# A nanobody against a Halobacteriovorax ferredoxin-type protein

The starting design was a 124-residue nanobody, set against a 2Fe-2S ferredoxin-type domain-containing protein from an unclassified Halobacteriovorax.

Target: MPTVSLVQVTENGELIDEETLSFEIEAGENLWVGLELAGHVLPSGCLAGSCGTCRINVLEGSDNLSKLSVIENDTVEHIKGSYKEAYGETWLEGKEIRLSCRAKVTGDVKIHILKK

Starting nanobody: QVQLVESGGGLVQAGDSLRLACAASGITFSDYVMGWFRQAPGKEREYIARISPTLGLTYYADSVKGRYTISRDNAKNTAYLQMNSLKPEDTANYYCAAASVFGFWDDEEYIDYWGQGTQVTVSS

Backbone model:
């Protein structure tokens, strides 16, 4: 079973690696649904990938998530625009923003939650 | 079924201390950030304190710093709020909360589970 590592962040976005939570999710399961089944309820909004409330940053294992759909990609590009405006392009560099409600997990992945 | 059950509320006089407890069931307690909110009459619910599950990192709202101490006992699946030097302004319904994320407690959408609340009334 894939292991999802949920790394914690401070209000300022600094990683707290020692507080990382690990969950096993069925292979091919939707990431948001898999976390909910494990008892962890992320912000969900519409759950269709158009509202962007289930946003995450992928730290490791991006090849173990399903490819972005057109809907997810459009929403993610809008989200990136908002973060670039708020925090600048340097903050955005090195981040891989996904929507947990649109990503299926096929192997180990390490993520943290982004503030909407 | 997840339950967060607060206890220890009541009527006290200004200057008194009170300890609230939040007993959790239906979750893996050691996976959750635990914390407290309060809602005074006619006001919006406000975040007051949280504590991380592994390192015990604590954060407090400015309104309660120095007077309140949050703690947890993972073996008992219980979080605590020690409230000292209580003032009439501390009169509120106090809610236990559990979340999967340490940050962003200023937005209640990031809170996974809520208790039913316990009333604290501080008379002058």

Every structure and every effect on binding here was computed by a prediction model, not measured. Numbering runs sequentially along each chain, without an antibody scheme.

The nanobody's CDR3 loop ran along the target's Gln8 to Glu11, touched His40 to Pro43, and reached the tail, Ile113 to Lys116. CDR2 met the target's Glu11 and Ile16 to Glu19, while CDR1 sat by its Leu21, Gly39 and His40.

Each step made replacements in the parent, the best design up to then. Replaced residues are always the binder's, and the partners they contact are the target's.

## 1. Positions 57 and 102

With leucine 57 changed to aspartate and phenylalanine 102 to proline, predicted affinity fell sharply. The model could not place the variant reliably. Both original side chains had rested on the target's Ile16, a greasy surface probably ill suited to a charge, and proline lacks the backbone NH that may have bonded to Gln8. We kept the parent.

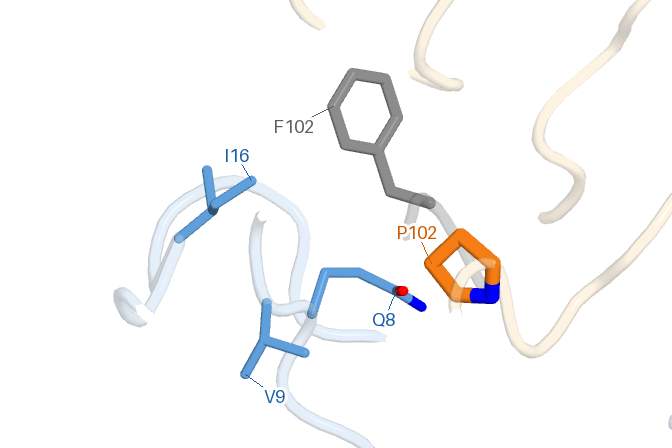
Phenylalanine 102 to proline, overlaid on the parent's pose by target Gln8, Val9 and Ile16, with old side chains gray, new ones orange and target residues blue. The close-ups each come from a single predicted structure, whose polar contacts are dashed; only those that persist from model to model count as bonds in the text.

## 2. Positions 57 and 113

Changing leucine 57 to tryptophan and tyrosine 113 to alanine greatly decreased predicted affinity, leaving no dependable pose. Tryptophan may have been too bulky beside the target's Ile16, and alanine could not supply tyrosine's hydrogen bond to the Gly39 backbone. Neither was retained.

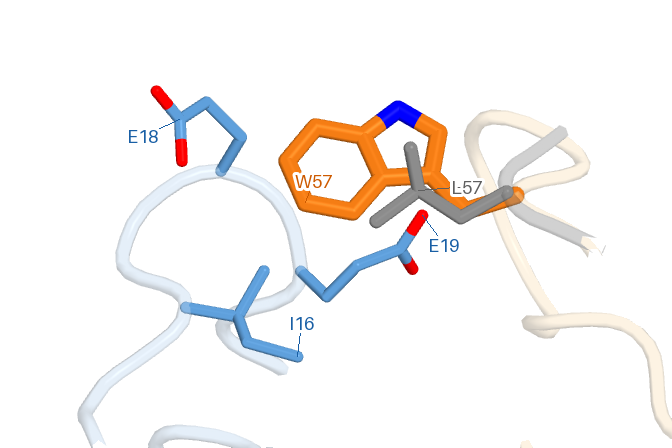
Leucine 57 to tryptophan, near target Ile16, Glu18 and Glu19.

## 3. Positions 104 and 113

When phenylalanine 104 became leucine and tyrosine 113 became histidine, modelled affinity fell. Leu104 kept the backbone bond to Glu11 and the packing on Lys115, but lost the target's Val9, Ile113 and Leu114. His113 only grazed Gly39. Both shorter side chains seemed to lack reach, and the parent stayed.

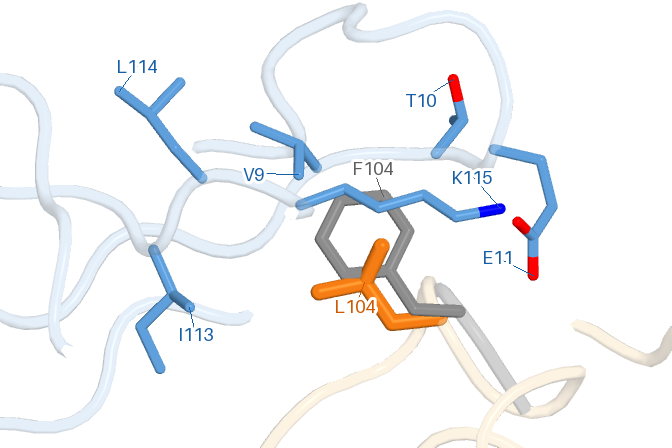
Phenylalanine 104 to leucine, among target Val9, Glu11 and Ile113 to Lys115.

## 4. Positions 104, 107 and 112

In the presence of phenylalanine 104 to glutamate, aspartate 107 to asparagine and aspartate 112 to leucine, predicted binding appeared greatly diminished, and the set was dropped. No trustworthy pose emerged. Possible costs included putting a charge on a largely nonpolar patch, and giving up the salt bridge to Lys116 and the hydrogen bond to Val41.

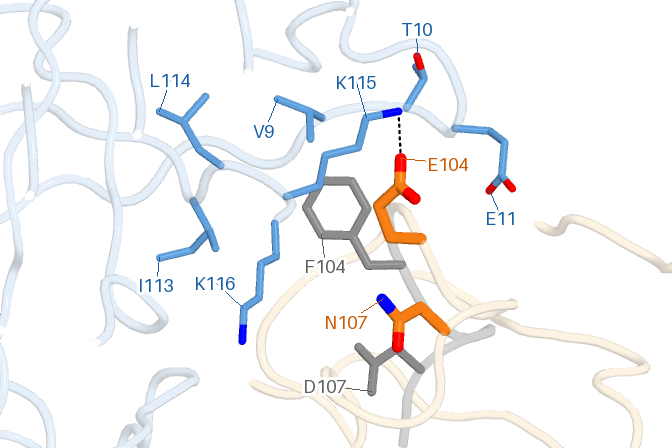
Phenylalanine 104 to glutamate and aspartate 107 to asparagine, near target Val9, Glu11 and Ile113 to Lys116.

## 5. Positions 100, 103 and 110

With serine 100 changed to tyrosine, glycine 103 to leucine and tyrosine 110 to histidine, predicted affinity plunged. The pose was uncertain. Ser100 and Gly103 had lain close against the target's Gln8 and Val9, perhaps leaving no room for bulk, and histidine might not span Pro43 and the tail as tyrosine had. We discarded all three.

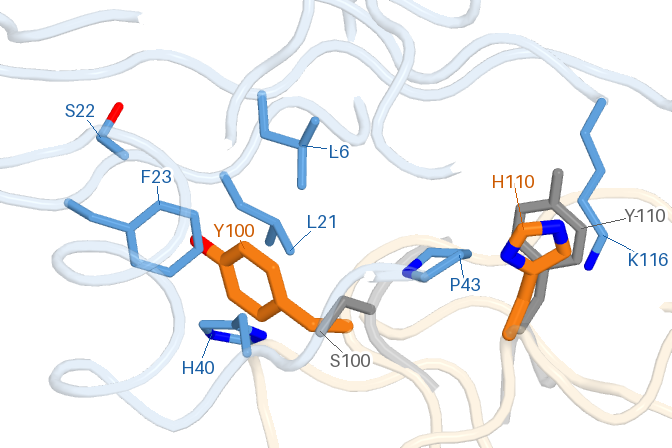
Serine 100 to tyrosine and tyrosine 110 to histidine, overlaid on the parent's pose near target Leu21, His40, Pro43 and Lys116.

## 6. Positions 54 and 104

Changing threonine 54 to isoleucine and phenylalanine 104 to tyrosine increased predicted affinity. Ile54 traded a side-chain hydrogen bond to Glu19 for packing on Glu19 and Leu21, keeping its backbone bond. Tyr104 preserved the ring's contacts, added packing on Glu11, and bonded through its hydroxyl to the backbone of the target's Ile113. Either could have helped, and this variant became the parent.

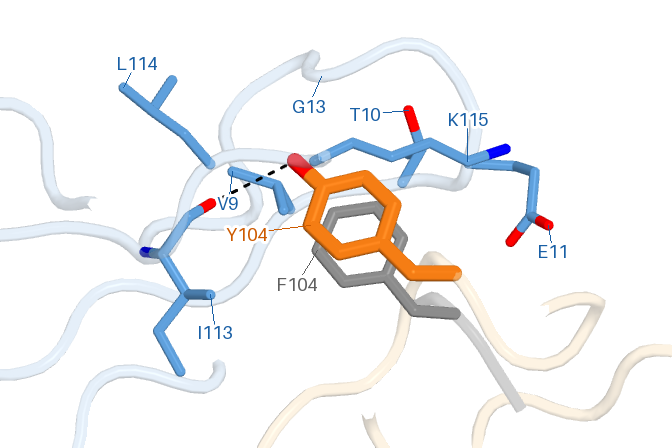
Phenylalanine 104 to tyrosine, among target Val9, Glu11 and Ile113 to Lys115.

## 7. Positions 32 and 54

When tyrosine 32 became isoleucine and isoleucine 54 became tyrosine, modelled affinity fell. Tyr54 made the same contacts as isoleucine. Ile32 merely brushed Gly39, surrendering hydrogen bonds to the Gly39 and Val41 backbones and packing on His40. That uncompensated loss may explain the decline, and the parent remained.

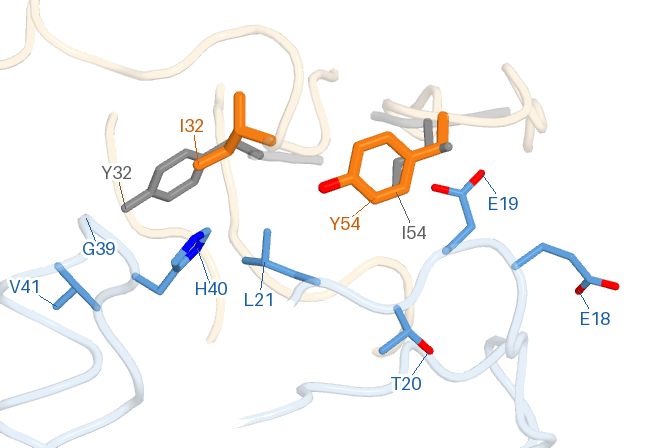
Isoleucine 54 to tyrosine and tyrosine 32 to isoleucine, near target Glu19, Leu21 and Gly39 to Val41.

## 8. Positions 31, 32 and 55

In the presence of aspartate 31 to phenylalanine, tyrosine 32 to glutamate and leucine 55 to serine, predicted binding appeared enhanced. Asp31 had touched Phe23 in the parent, whereas Phe31 covered Leu21, Phe23, Gly39 and His40, a natural setting for a nonpolar ring. Ser55 exchanged packing on Glu18 and Glu19 for another hydrogen bond to Glu19, and the binder's Val101 gained contact with Pro43.

Glu32 hardly reached His40, so Tyr32's bonds were dispensable here, perhaps offset by the gains. All three went into the new parent.

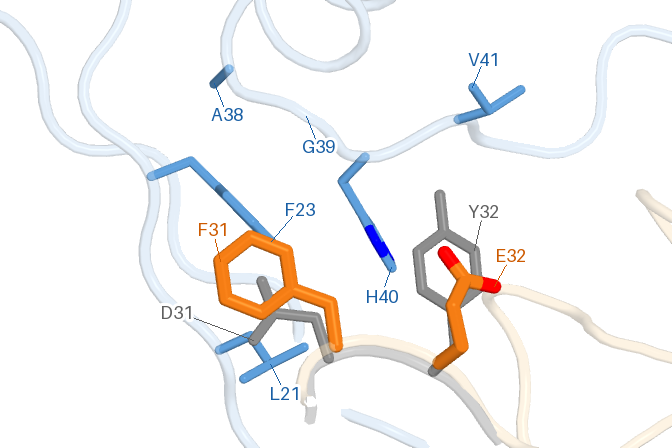
Aspartate 31 to phenylalanine and tyrosine 32 to glutamate, near target Leu21, Phe23, Gly39 and His40.

## 9. Positions 33 and 102

With valine 33 changed to leucine and phenylalanine 102 to glycine, predicted affinity dropped steeply. The model found no convincing placement. Val33 had scarcely met the target, but glycine removed the ring that lay on Gln8 and Ile16, and may have loosened the loop. We kept the parent.

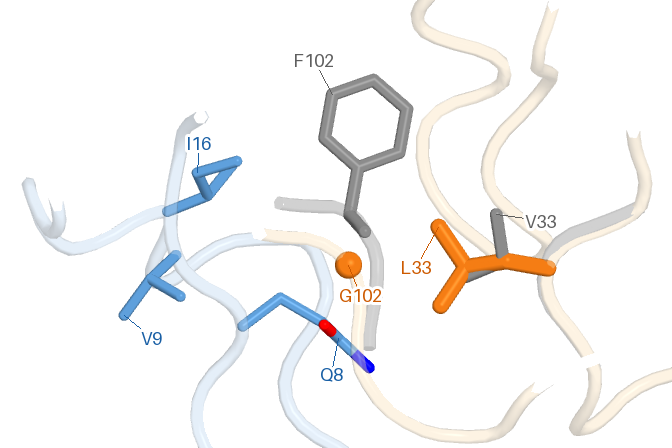
Phenylalanine 102 to glycine and valine 33 to leucine, overlaid on the parent's pose by target Gln8, Val9 and Ile16.

## 10. Positions 100, 104 and 106

Changing serine 100 to aspartate, tyrosine 104 to aspartate and aspartate 106 to proline greatly decreased predicted affinity, with no reliable pose. Two charges replaced closely packed residues, and they would probably be costly to bury. Proline removed a repulsion with Glu11, but also the salt bridge to Lys115. None went forward.

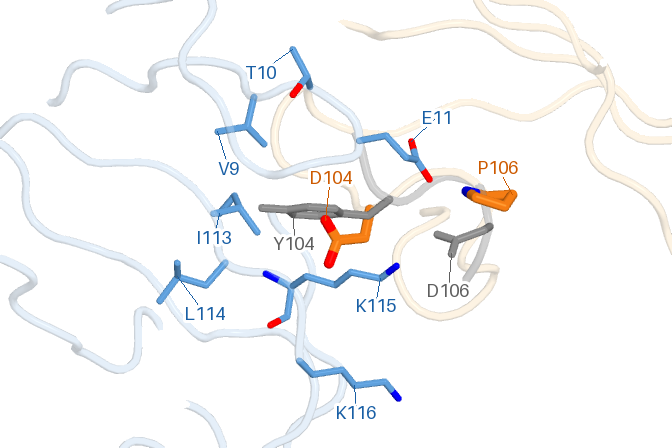
Tyrosine 104 to aspartate and aspartate 106 to proline, overlaid on the parent's pose near target Val9, Glu11, Ile113 and Lys115.

## 11. Positions 52 and 107

When serine 52 became lysine and aspartate 107 became glutamate, modelled affinity fell a long way, and the pose was unresolved. Lysine might seem a good partner for the target's Glu19, but serine already bonded to it at close range, so length may have mattered more than charge. Glutamate could also have shifted the salt bridge to Lys116. The parent stood.

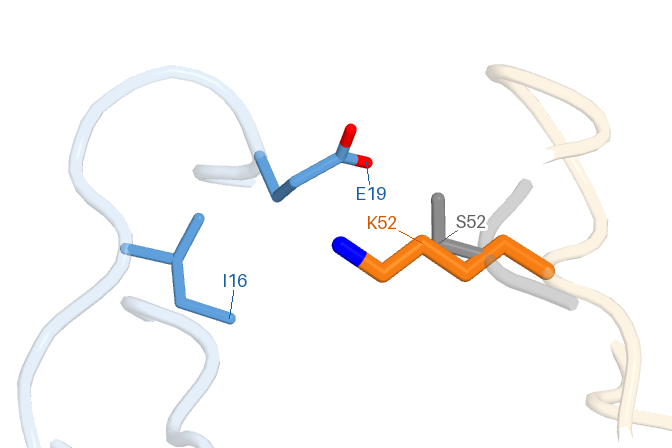
Serine 52 to lysine, near target Ile16 and Glu19.

## 12. Positions 31 and 104

In the presence of phenylalanine 31 to isoleucine and tyrosine 104 to tryptophan, predicted binding appeared diminished. Ile31 lost contact with Gly39. Trp104 still packed broadly, but lacked tyrosine's hydrogen bonds to the Ile113 and Lys115 backbones. The binder's Asp106 and Asp107 also lost their salt bridges, and its Glu109 left Thr53, suggesting that the larger ring disturbed the loop. Neither was kept.

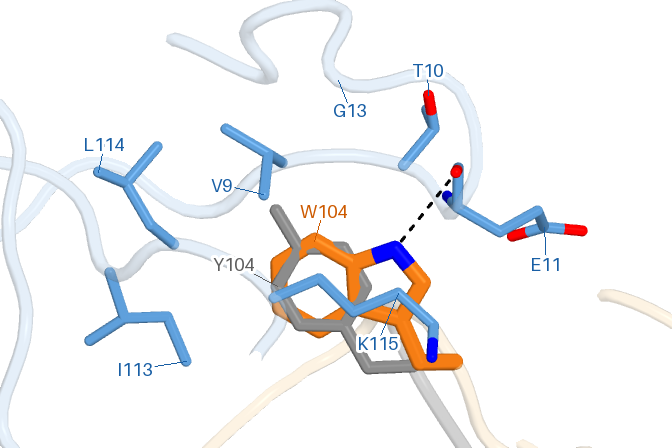
Tyrosine 104 to tryptophan, among target Val9, Glu11 and Ile113 to Lys115.

## 13. Positions 50, 103 and 104

With arginine 50 changed to tyrosine, glycine 103 to isoleucine and tyrosine 104 to valine, predicted affinity fell heavily. No credible pose remained. The replacements removed the charge paired with Glu11, added bulk where the backbone bonded to Val9, and took the ring away from the target's tail. Any of these might have sufficed, and we kept the parent.

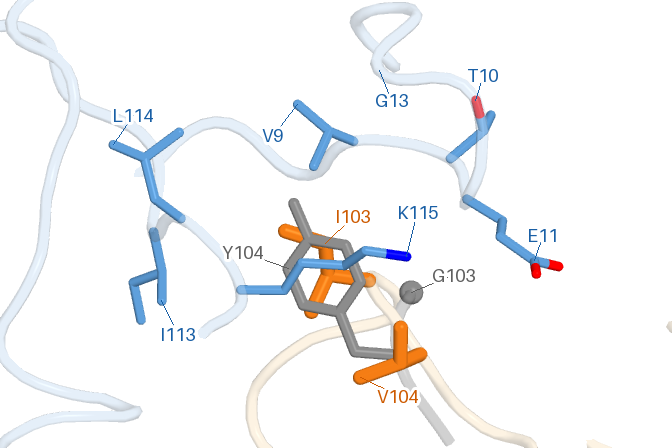
Tyrosine 104 to valine and glycine 103 to isoleucine, near target Val9, Glu11 and Ile113 to Lys115.

## 14. Positions 57 and 105

Changing leucine 57 to tyrosine and tryptophan 105 to lysine sharply decreased predicted affinity and left the placement doubtful. Once again, a ring may have fitted poorly against Ile16. Trp105 had bonded to Glu11 only through its backbone, so the contacts do not tell us what its side chain contributed. Both were dropped.

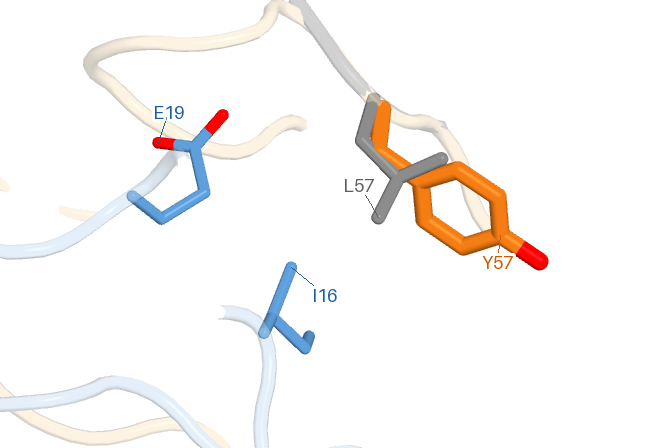
Leucine 57 to tyrosine, overlaid on the parent's pose near target Ile16 and Glu19.

## 15. Positions 100 and 110

When serine 100 became glycine and tyrosine 110 became alanine, modelled affinity collapsed, along with confidence in the pose. Ser100 had bonded to the Val41 backbone. Tyr110 had spread across Pro43, Thr53 and the tail, bonding to the Leu114 and Lys116 backbones. Trimming both probably stripped away too much contact, and the parent stayed.

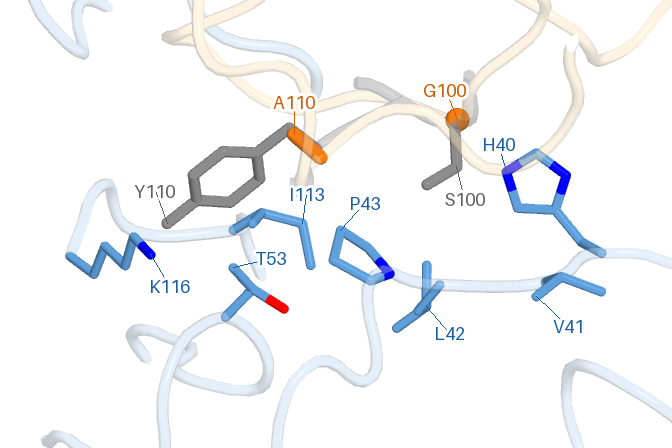
Tyrosine 110 to alanine and serine 100 to glycine, overlaid on the parent's pose near target His40 to Pro43, Thr53 and Lys116.

## 16. Positions 28 and 112

In the presence of threonine 28 to valine and aspartate 112 to leucine, predicted binding appeared enhanced. Val28, like threonine, only skimmed Gly39. Asp112 by now had little contact with the target, while leucine settled on Val41, a plausible hydrophobic gain. Elsewhere in the binder, Glu32 gained a hydrogen bond to His40 and Tyr104 packed on Glu11, though Val101 left Pro43.

This became the parent, suggesting that Leu112 had not been the main trouble in step 4.

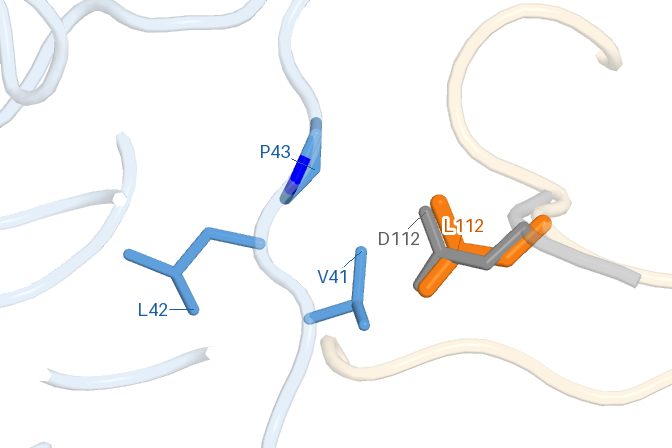
Aspartate 112 to leucine, beside target Val41, Leu42 and Pro43.

## 17. Positions 31, 100 and 112

With phenylalanine 31 changed to tyrosine, serine 100 to glutamate and leucine 112 to arginine, predicted affinity fell markedly. Arg112 still lay on Val41, but Tyr31 lost His40, and Glu100 lost both Leu42 and the bond to the Val41 backbone. The binder's Glu32 and Asp107 also lost their bonds to His40 and Lys116. Glutamate may have crowded serine's site, and we kept the parent.

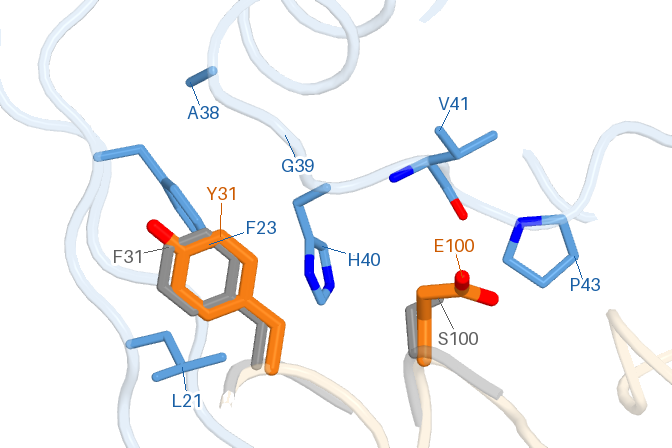
Serine 100 to glutamate and phenylalanine 31 to tyrosine, near target Leu21, Phe23 and Gly39 to Val41.

## 18. Positions 53 and 100

Changing proline 53 to arginine and serine 100 to valine greatly decreased predicted affinity. Pro53 had just grazed Glu19, and arginine found no stable partner. Val100, lacking a hydroxyl, lost the bond to Val41, along with packing on Leu42. The binder's Phe31 also came off Leu21, Phe23 and Gly39, so the disturbance apparently spread. Neither replacement was retained.

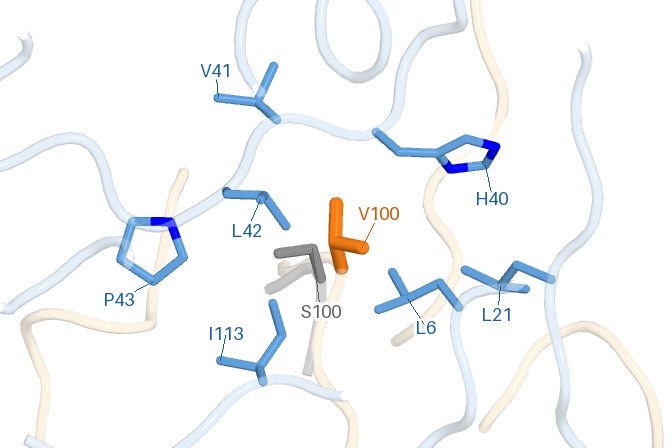
Serine 100 to valine, near target Leu21 and His40 to Pro43.

## 19. Positions 28, 105 and 109

When valine 28 reverted to threonine, tryptophan 105 became methionine and glutamate 109 became lysine, modelled affinity fell steeply, with no secure pose. Val28 and Trp105 had made only glancing contact. Glu109 had packed on Thr53 and formed a salt bridge with Lys116, so reversing its charge was a plausible cause. The parent stayed.

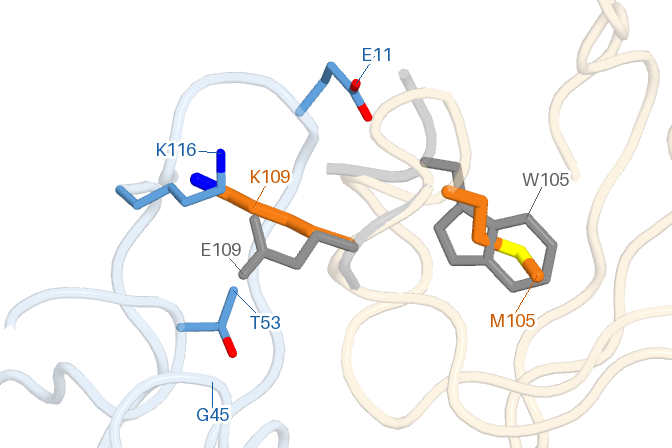
Glutamate 109 to lysine and tryptophan 105 to methionine, overlaid on the parent's pose near target Glu11, Thr53 and Lys116.

## What this target wants

The best design came from step 16, carrying Val28, Phe31, Glu32, Ile54, Ser55, Tyr104 and Leu112. It had a confidently modelled interface and was predicted to bind far better than the start.

Final nanobody: QVQLVESGGGLVQAGDSLRLACAASGIVFSFEVMGWFRQAPGKEREYIARISPISGLTYYADSVKGRYTISRDNAKNTAYLQMNSLKPEDTANYYCAAASVFGYWDDEEYILYWGQGTQVTVSS

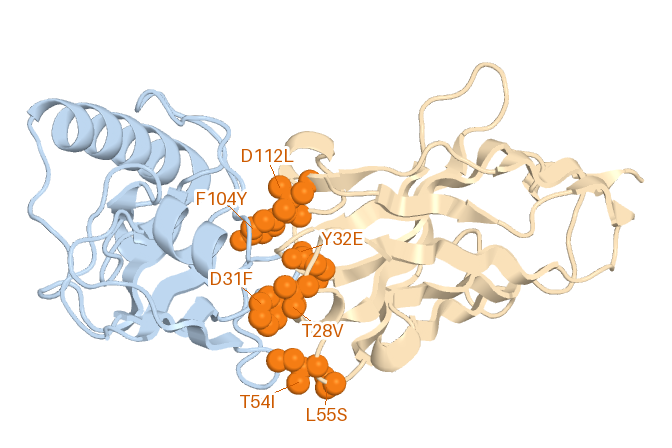
The final complex, with the target pale blue, the binder pale orange and side chains that differ from the start as orange spheres.

Because replacements always came in groups, the lessons for single positions are inferences. The predictions favor a CDR3 with small residues at 100 and 103: serine bonding to the target's Val41, and glycine against its Val9. They favor aromatics alongside these, with Phe102 on Gln8 and Ile16, and Tyr104 and Tyr110 both packing on the target's tail and bonding to its backbone.

Around that core, they favor nonpolar cover from Phe31 over the target's Leu21 and Phe23, Ile54 on Leu21, Leu57 on Ile16 and Leu112 on Val41. The target's Glu19 suits the short hydroxyls of Ser52 and Ser55, its Glu11 pairs with Arg50, and its Lys115 and Lys116 suit acids at binder positions 106, 107 and 109.

The predictions argue against replacing Ser100, enlarging Gly103, trimming the CDR3 rings, putting an acid or tryptophan at 104 or a ring at 57, and removing the charges that face the target's lysines.